Target, subunit 6 of the cytochrome b-c1 complex from flowering plants (Mesangiospermae): MADEEPVDQKRYLEESCKPKCVKPLLEYQACIKRIHGDDSGQKHCTGQYFDYWFCVDKCVAPKLFTKLK

Starting design, a 90-residue minibinder: PSKLERYIAKLMGHLDALLVAAEVGMIKVFAEQMKKGEPPDPKLLKAWNEIFGEDSELSDEEKAKLIVKVLESNEEFSEAFIEFVDKMAK

Predicted structure:
């Protein structure tokens, strides 16, 4: 098993944390499908998008900050 | 030095942590604006897209410099950034 330290720790940890955030990802994808056929142009999925990344970052941040210590 | 200045100096040696703290800080500001029924701050949203957008062409060092500029010019973002780094420092 290759156990190399990645050059970009943030990106590596993000990929390991993404599976923990499937629920908000599915909610974002559902939002995108809801507005797909909408011609108004006023609907958006900004909140769901940020919920997903907030979930990912909550998983990533403690791992990164532990390495700083 | 201010708490902001100390955290910036510490995290400039750890750009991956700086980027994560900045991303969290911006998301928190956006979330509060949306709770009030307000649109996201256009200047802050632009910075977020330049730093964290999939189309970003900036290096990590360039992103860090932009983050510092935004921290120095946006009190709401700097407060959210500091709060998060405080939590992680415990």
């Amino acid at each position: 098993m290759a156990d190399e330290e990645p050059v970009d720790q943030k990106r590596y940890l993000e990929e390991s944390c993404k599976p923990k955030c499937v629920k908000p990802l599915l909610e974002y994808q559902a939002c995108i499908k809801r507005i797909h056929g909408d011609d108004s142009g006023q609907k958006h999925c900004t909140g769901q998008y940020f919920d997903y990344w907030f979930c990912v970052d909550k998983c990533v941040a403690p791992k990164l900050f532990t390495k700083l210590k | 030095p201010s708490k902001l200045e100390r955290y910036i100096a510490k995290l400039m040696g750890h750009l991956d942590a700086l980027l994560v703290a900045a991303e969290v800080g911006m998301i928190k500001v956006f979330a509060e604006q949306m709770k009030k029924g307000e649109p996201p701050d256009p200047k802050l949203l632009k910075a977020w897209n330049e730093i964290f957008g999939e189309d970003s062409e900036l290096s990590d060092e360039e992103k860090a410099k932009l983050i510092v500029k935004v921290l120095e010019s946006n009190e709401e973002f700097s407060e959210a950034f500091i709060e998060f780094v405080d939590k992680m420092a415990k």

The site was a mostly helical surface of the target, running from an aromatic patch (Tyr49, Phe50, Trp53, Phe54) past Asp57 to a nonpolar stretch (Ala61, Pro62, Leu64, Phe65, Leu68), with Asp8 and Lys10 alongside. The binder laid helix 2 along it, with further contacts mainly from helices 1, 3 and 5. All structures and binding effects here were computed, and none was measured in an experiment. Each candidate carried one replacement and was compared with the incumbent, the best design up to that point.

I27L, in binder helix 2, left predicted binding about unchanged. Isoleucine rested against target Phe50, Trp53 and Phe54, and leucine reached the same rings. The two are equally large and similarly hydrophobic, so the patch seemed indifferent to where the side chain branched. The starting design remained the incumbent.

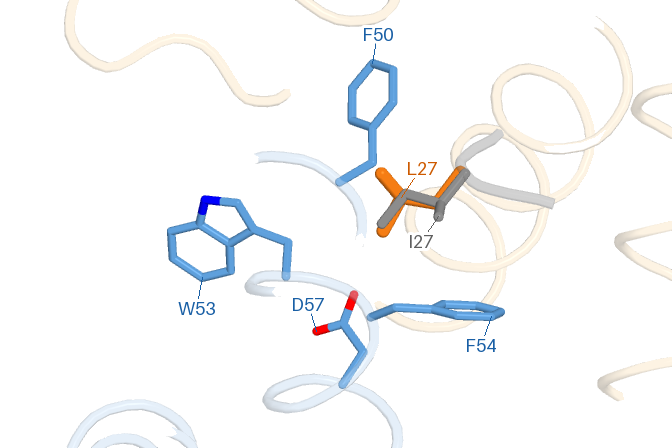
I27L beside target Phe50, Trp53 and Phe54, with the old side chain in gray, the new one in orange and target residues in blue. In every panel, a dashed line is a polar contact in that particular model; the text follows the consensus of the predictions, so the two can differ.

V20R was disfavored by the calculation. On helix 2, valine sat among target Lys10, Asp57, Ala61 and Leu64. The arginine candidate could not be placed reliably, so a poor fit for the long, charged side chain was only a guess. Valine stayed.

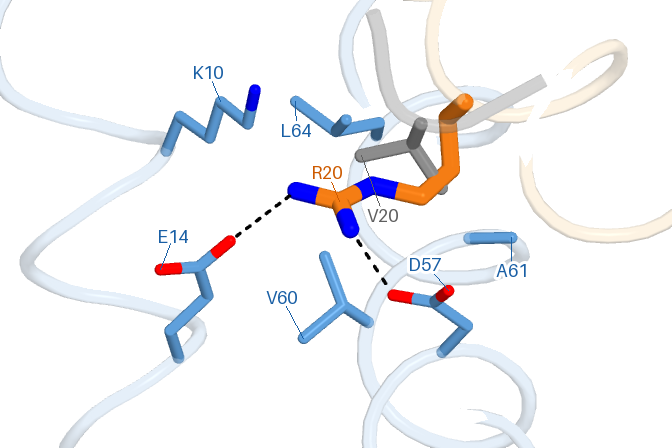
V20R with target Lys10, Asp57, Ala61 and Leu64.

A21R, one position along, was expected to give a weaker binder. Alanine only grazed target Phe65, and no trustworthy pose emerged with arginine. A bulky, charged group may have been awkward beside that nonpolar surface, but there were no contacts to confirm it. The replacement was dropped.

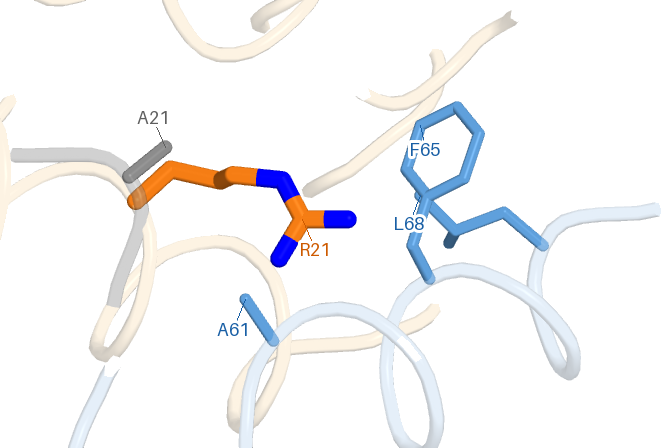
A21R near target Ala61, Phe65 and Leu68.

The calculation favored A89L, at the end of helix 5. Alanine had hardly reached target Lys69, whereas leucine lay against target Phe65 and Leu68. The binder's own Lys10 also gained contact with target Leu68, including a hydrogen bond to its backbone. The larger side chain probably covered hydrophobic surface that alanine had left open. This candidate became the incumbent.

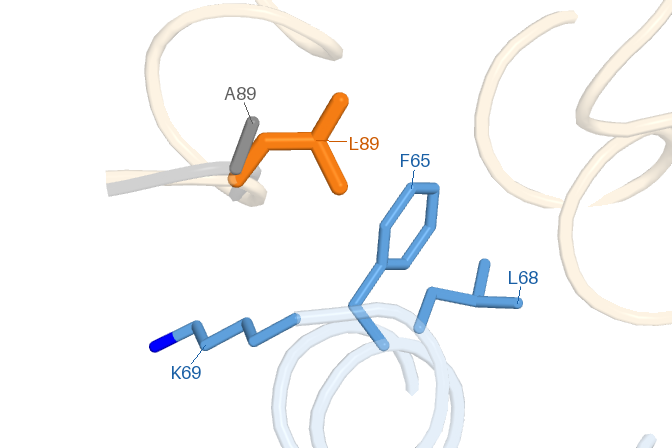
A89L with target Phe65, Leu68 and Lys69.

D16Q, early in helix 2, was neither favored nor disfavored. Aspartate hydrogen-bonded to the backbone of target Gln9 and Lys10 and touched Lys10 and Leu64, but sat near the like charge of target Asp8. Glutamine hydrogen-bonded to Asp8 and kept the Lys10 interactions, while giving up Gln9 and Leu64. The gains and losses may have cancelled, and the incumbent stood.

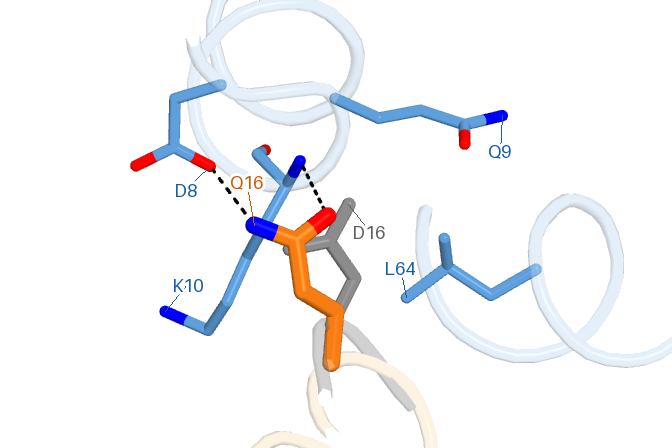
D16Q among target Asp8, Gln9, Lys10 and Leu64.

D16S also came out level with the incumbent in the calculation. Serine still touched target Lys10 and Leu64, but both the backbone hydrogen bonds and the repulsion from Asp8 were gone. This suggested that aspartate's polar interactions brought little net benefit, although it stayed in the design.

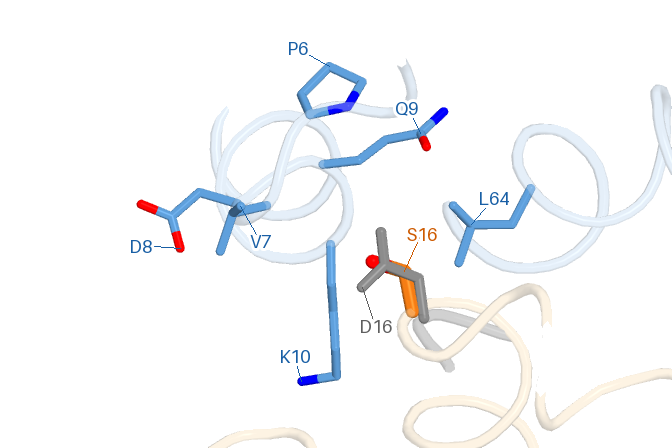
D16S beside target residues Pro6 through Lys10, and Leu64.

With A31K, the design was expected to be a stronger binder. Alanine, farther along helix 2, had no consistent contact with the target. Lysine reached target Asp51 and formed a salt bridge, the likely source of the gain, since it added a complementary charge without giving up an existing contact. The new incumbent carried A89L and A31K.

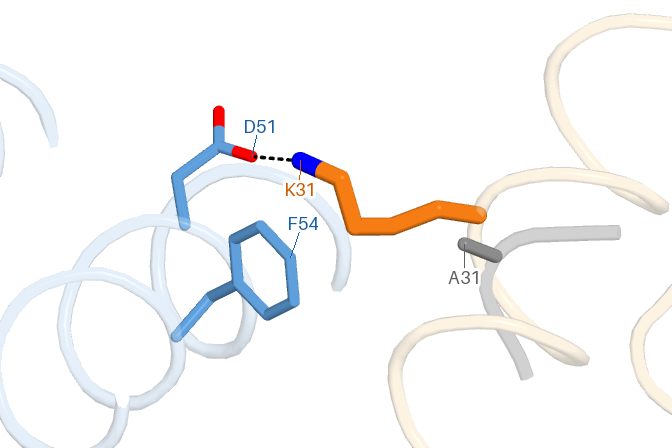
A31K with target Asp51 and Phe54.

A21E was disfavored by the calculation. Glutamate made fuller contact with target Phe65 than alanine had, but a carboxylate is a poor partner for a phenyl ring and is costly to strip of water. Elsewhere, binder Glu23 gained a salt bridge to target Lys10, binder Met34 reached target Thr46, binder Phe84 shifted from target Ala61 to Phe54, and binder Lys10 lost target Leu68. Together with A21R, this suggested that a large, charged residue did not suit position 21, and alanine was kept.

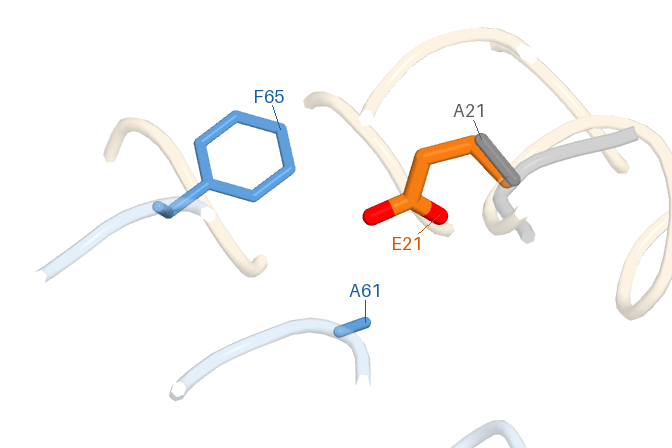
A21E next to target Ala61 and Phe65.

W48Y, in helix 3, was favored in the calculation. In the incumbent, tryptophan touched only target Phe50, while tyrosine engaged both Tyr49 and Phe50. Binder Met34 also settled against target Phe50, and binder Ala21 against target Phe65. The smaller ring may have let the two surfaces seat more closely while preserving aromatic contact. W48Y joined A89L and A31K in the incumbent.

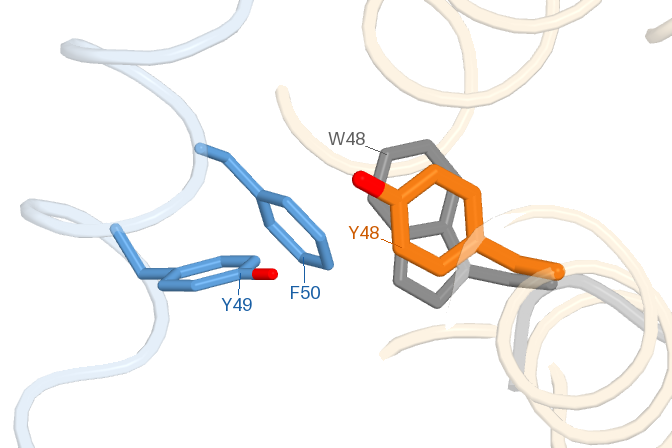
W48Y with target Tyr49 and Phe50.

K90D, at the binder's C-terminus, made no appreciable difference to predicted binding. Both residues hydrogen-bonded to target Lys69 through their own backbone, which presumably explained why the side chain's charge could be reversed with so little effect. The replacement was not carried forward.

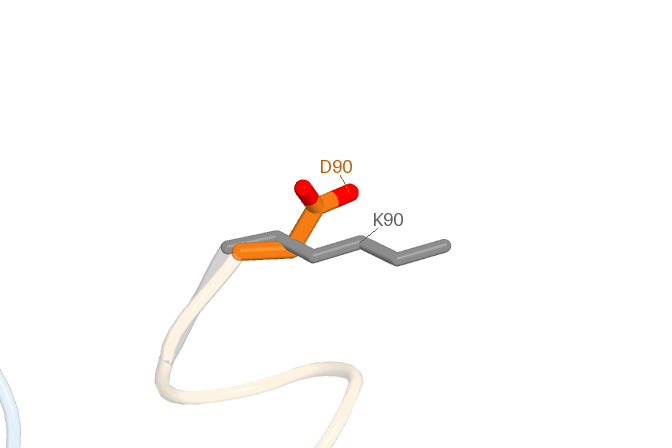
K90D, with no target residue near enough to be drawn.

M88D was expected to make a far weaker binder. From helix 5, methionine spread across target Ala61, Pro62 and Phe65. Aspartate kept only Phe65, and binder Leu11, Ala21 and Val85 all lost their contact with that ring. Putting a short, charged side chain in place of a flexible, nonpolar one apparently unsettled the whole hydrophobic cluster. The incumbent kept methionine.

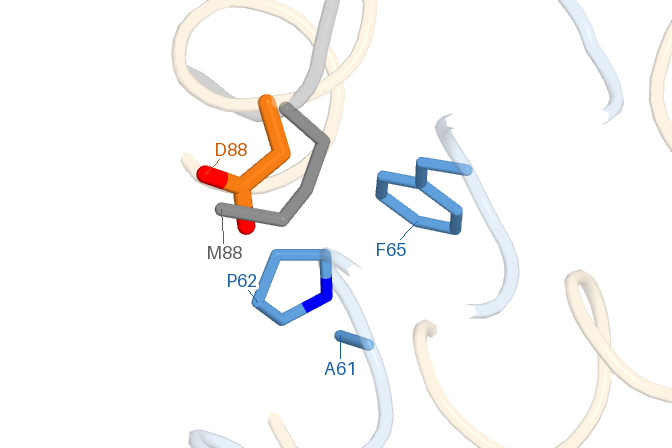
M88D beside target Ala61, Pro62 and Phe65.

The calculation strongly disfavored Y48A. Tyrosine's contacts with target Tyr49 and Phe50 vanished, alanine made no lasting contact in their place, and binder Ala21 came away from target Phe65. Tyrosine's earlier advantage over tryptophan thus seemed to reflect a better-fitting ring, with reach that a methyl group could not supply. Tyr48 stayed.

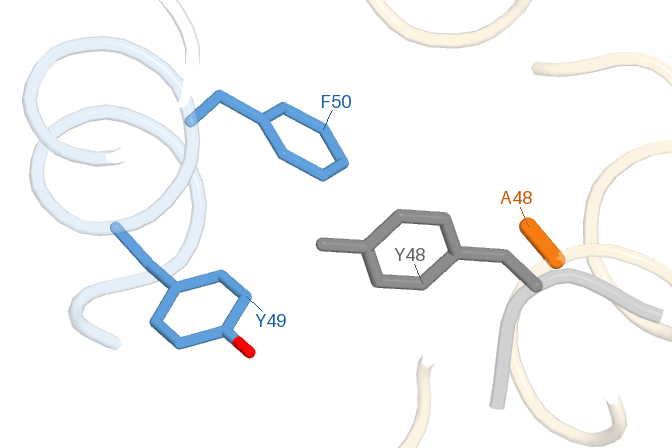
Y48A with target Tyr49 and Phe50.

A17I, in helix 2, gave a candidate expected to bind more weakly. Alanine touched target Phe65 alone, while isoleucine also reached Leu64, Lys67 and Leu68. New salt bridges joined binder Asp16 to target Lys67 and binder Glu23 to target Lys10. On helix 1, however, binder Lys10 lost target Leu68 and binder Leu11 lost target Phe65. The added bulk may have won its contacts by displacing more useful ones, and it was not retained.

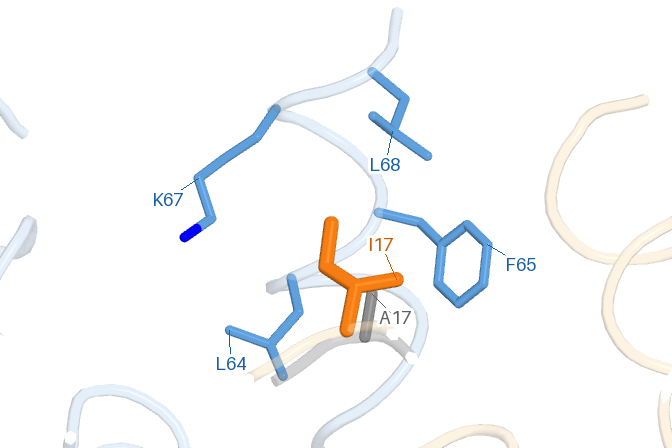
A17I among target Leu64, Phe65, Lys67 and Leu68.

I27H was heavily disfavored by the calculation. Histidine kept isoleucine's contacts with target Phe50 and Trp53 but missed Phe54. Binder Lys31 also lost contact with Phe54, and farther away binder Ala21 and Lys10 no longer rested on target Phe65 and Leu68, respectively. Since leucine had been tolerated, the likely problem was a flat, polar ring where an aliphatic side chain fitted better. The incumbent was unchanged.

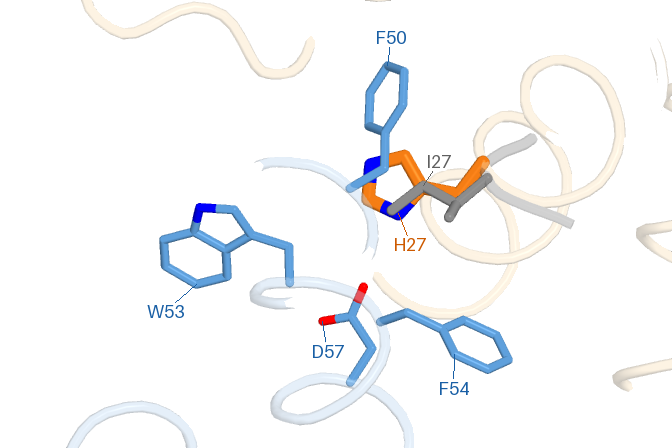
I27H with target Phe50, Trp53, Phe54 and Asp57.

V20R, now made on the incumbent carrying A89L, A31K and W48Y, was again expected to be a weaker binder. This time arginine had a defined pose, forming salt bridges with target Glu14 and Asp57 and touching Val60 and Leu64. Valine's contacts with target Lys10 and Ala61 were lost, as was the hydrogen bond from binder Asp16 to the backbone of target Lys10. The new charge pairs apparently did not repay the loss of a compact, nonpolar fit, so valine remained.

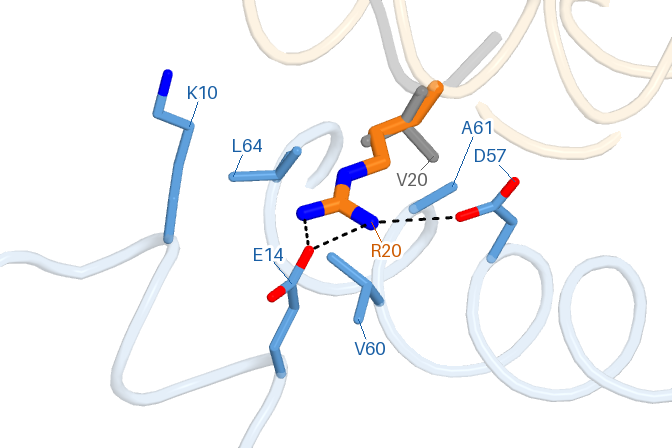
V20R with target Glu14, Asp57, Val60 and Leu64.

The calculation disfavored D16R. Arginine turned the repulsion from target Asp8 into a salt bridge and touched Gln9, Lys10 and Leu64, but lacked aspartate's hydrogen bond to the target backbone. Serine had lacked that bond too without penalty, so the contacts did not fully explain the result. Arginine's bulk, or its positive charge near target Lys10, may have contributed. Asp16 was kept.

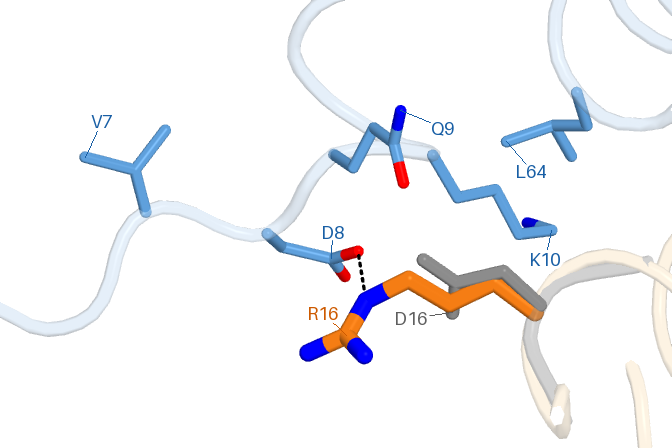
D16R near target Asp8, Gln9, Lys10 and Leu64.

L89V was expected to weaken binding. Leucine spanned target Phe65 and Leu68, whereas valine reached only Phe65, and binder Lys10 lost its hydrogen bond to the Leu68 backbone. Like the original alanine, valine was nonpolar but seemingly too short to cover both residues. Leucine held its place.

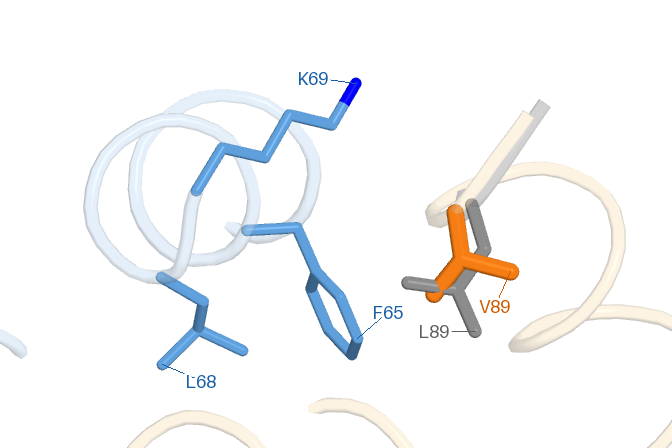
L89V beside target Phe65, Leu68 and Lys69.

F84I, in helix 5, was disfavored by the calculation. Phenylalanine lay against target Lys58 and Ala61, while isoleucine found no stable partner on the target. Binder Val20 shifted from target Asp57 to Val60, and binder Lys10 lost its hold on target Leu68. Hydrophobicity alone appeared insufficient without the ring's length and shape, and the replacement was set aside.

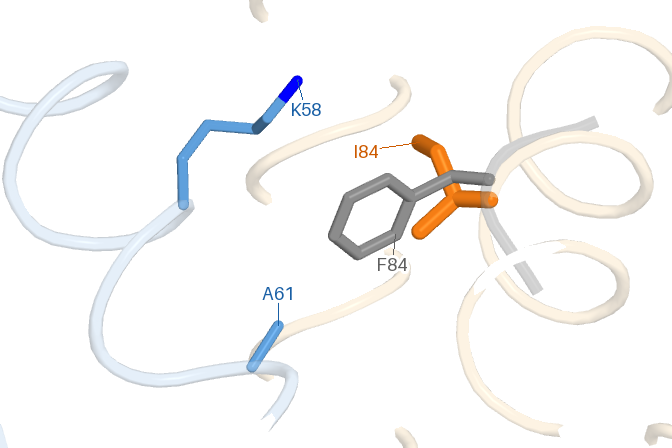
F84I with target Lys58 and Ala61.

The best design overall combined A31K, W48Y and A89L. It was expected to be a far stronger binder than the starting design, and its interface was predicted with confidence.

Final sequence: PSKLERYIAKLMGHLDALLVAAEVGMIKVFKEQMKKGEPPDPKLLKAYNEIFGEDSELSDEEKAKLIVKVLESNEEFSEAFIEFVDKMLK

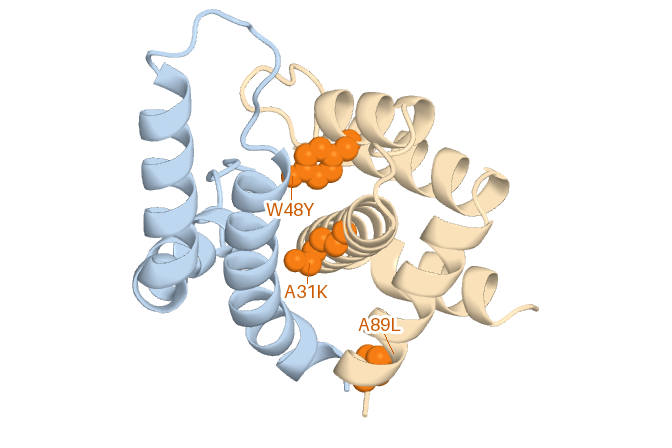
The whole final complex, with the target in pale blue, the binder in pale orange and the side chains from A31K, W48Y and A89L as orange spheres.

For this target, the predictions favored a binder that covered both hydrophobic patches with side chains of fitting size. At the aromatic patch, that meant isoleucine or leucine at binder position 27 and tyrosine at 48, with lysine at 31 pairing with nearby target Asp51. Along the stretch from target Ala61 to Leu68, it meant binder Phe84, Met88 and Leu89 for reach, a compact valine at 20, and small alanines at 17 and 21 facing target Phe65. Binder position 16 accepted aspartate, glutamine or serine, and position 90 took either lysine or aspartate.

The predictions ran most strongly against polar or charged replacements at binder positions 27 and 88 and against removing the ring at 48. They also disfavored shorter side chains at 84 and 89, extra bulk at 17, large charged residues at 21, and arginine at 16 or 20. A new salt bridge was favored where it came from a previously idle position, but not where it came at the expense of existing nonpolar contacts.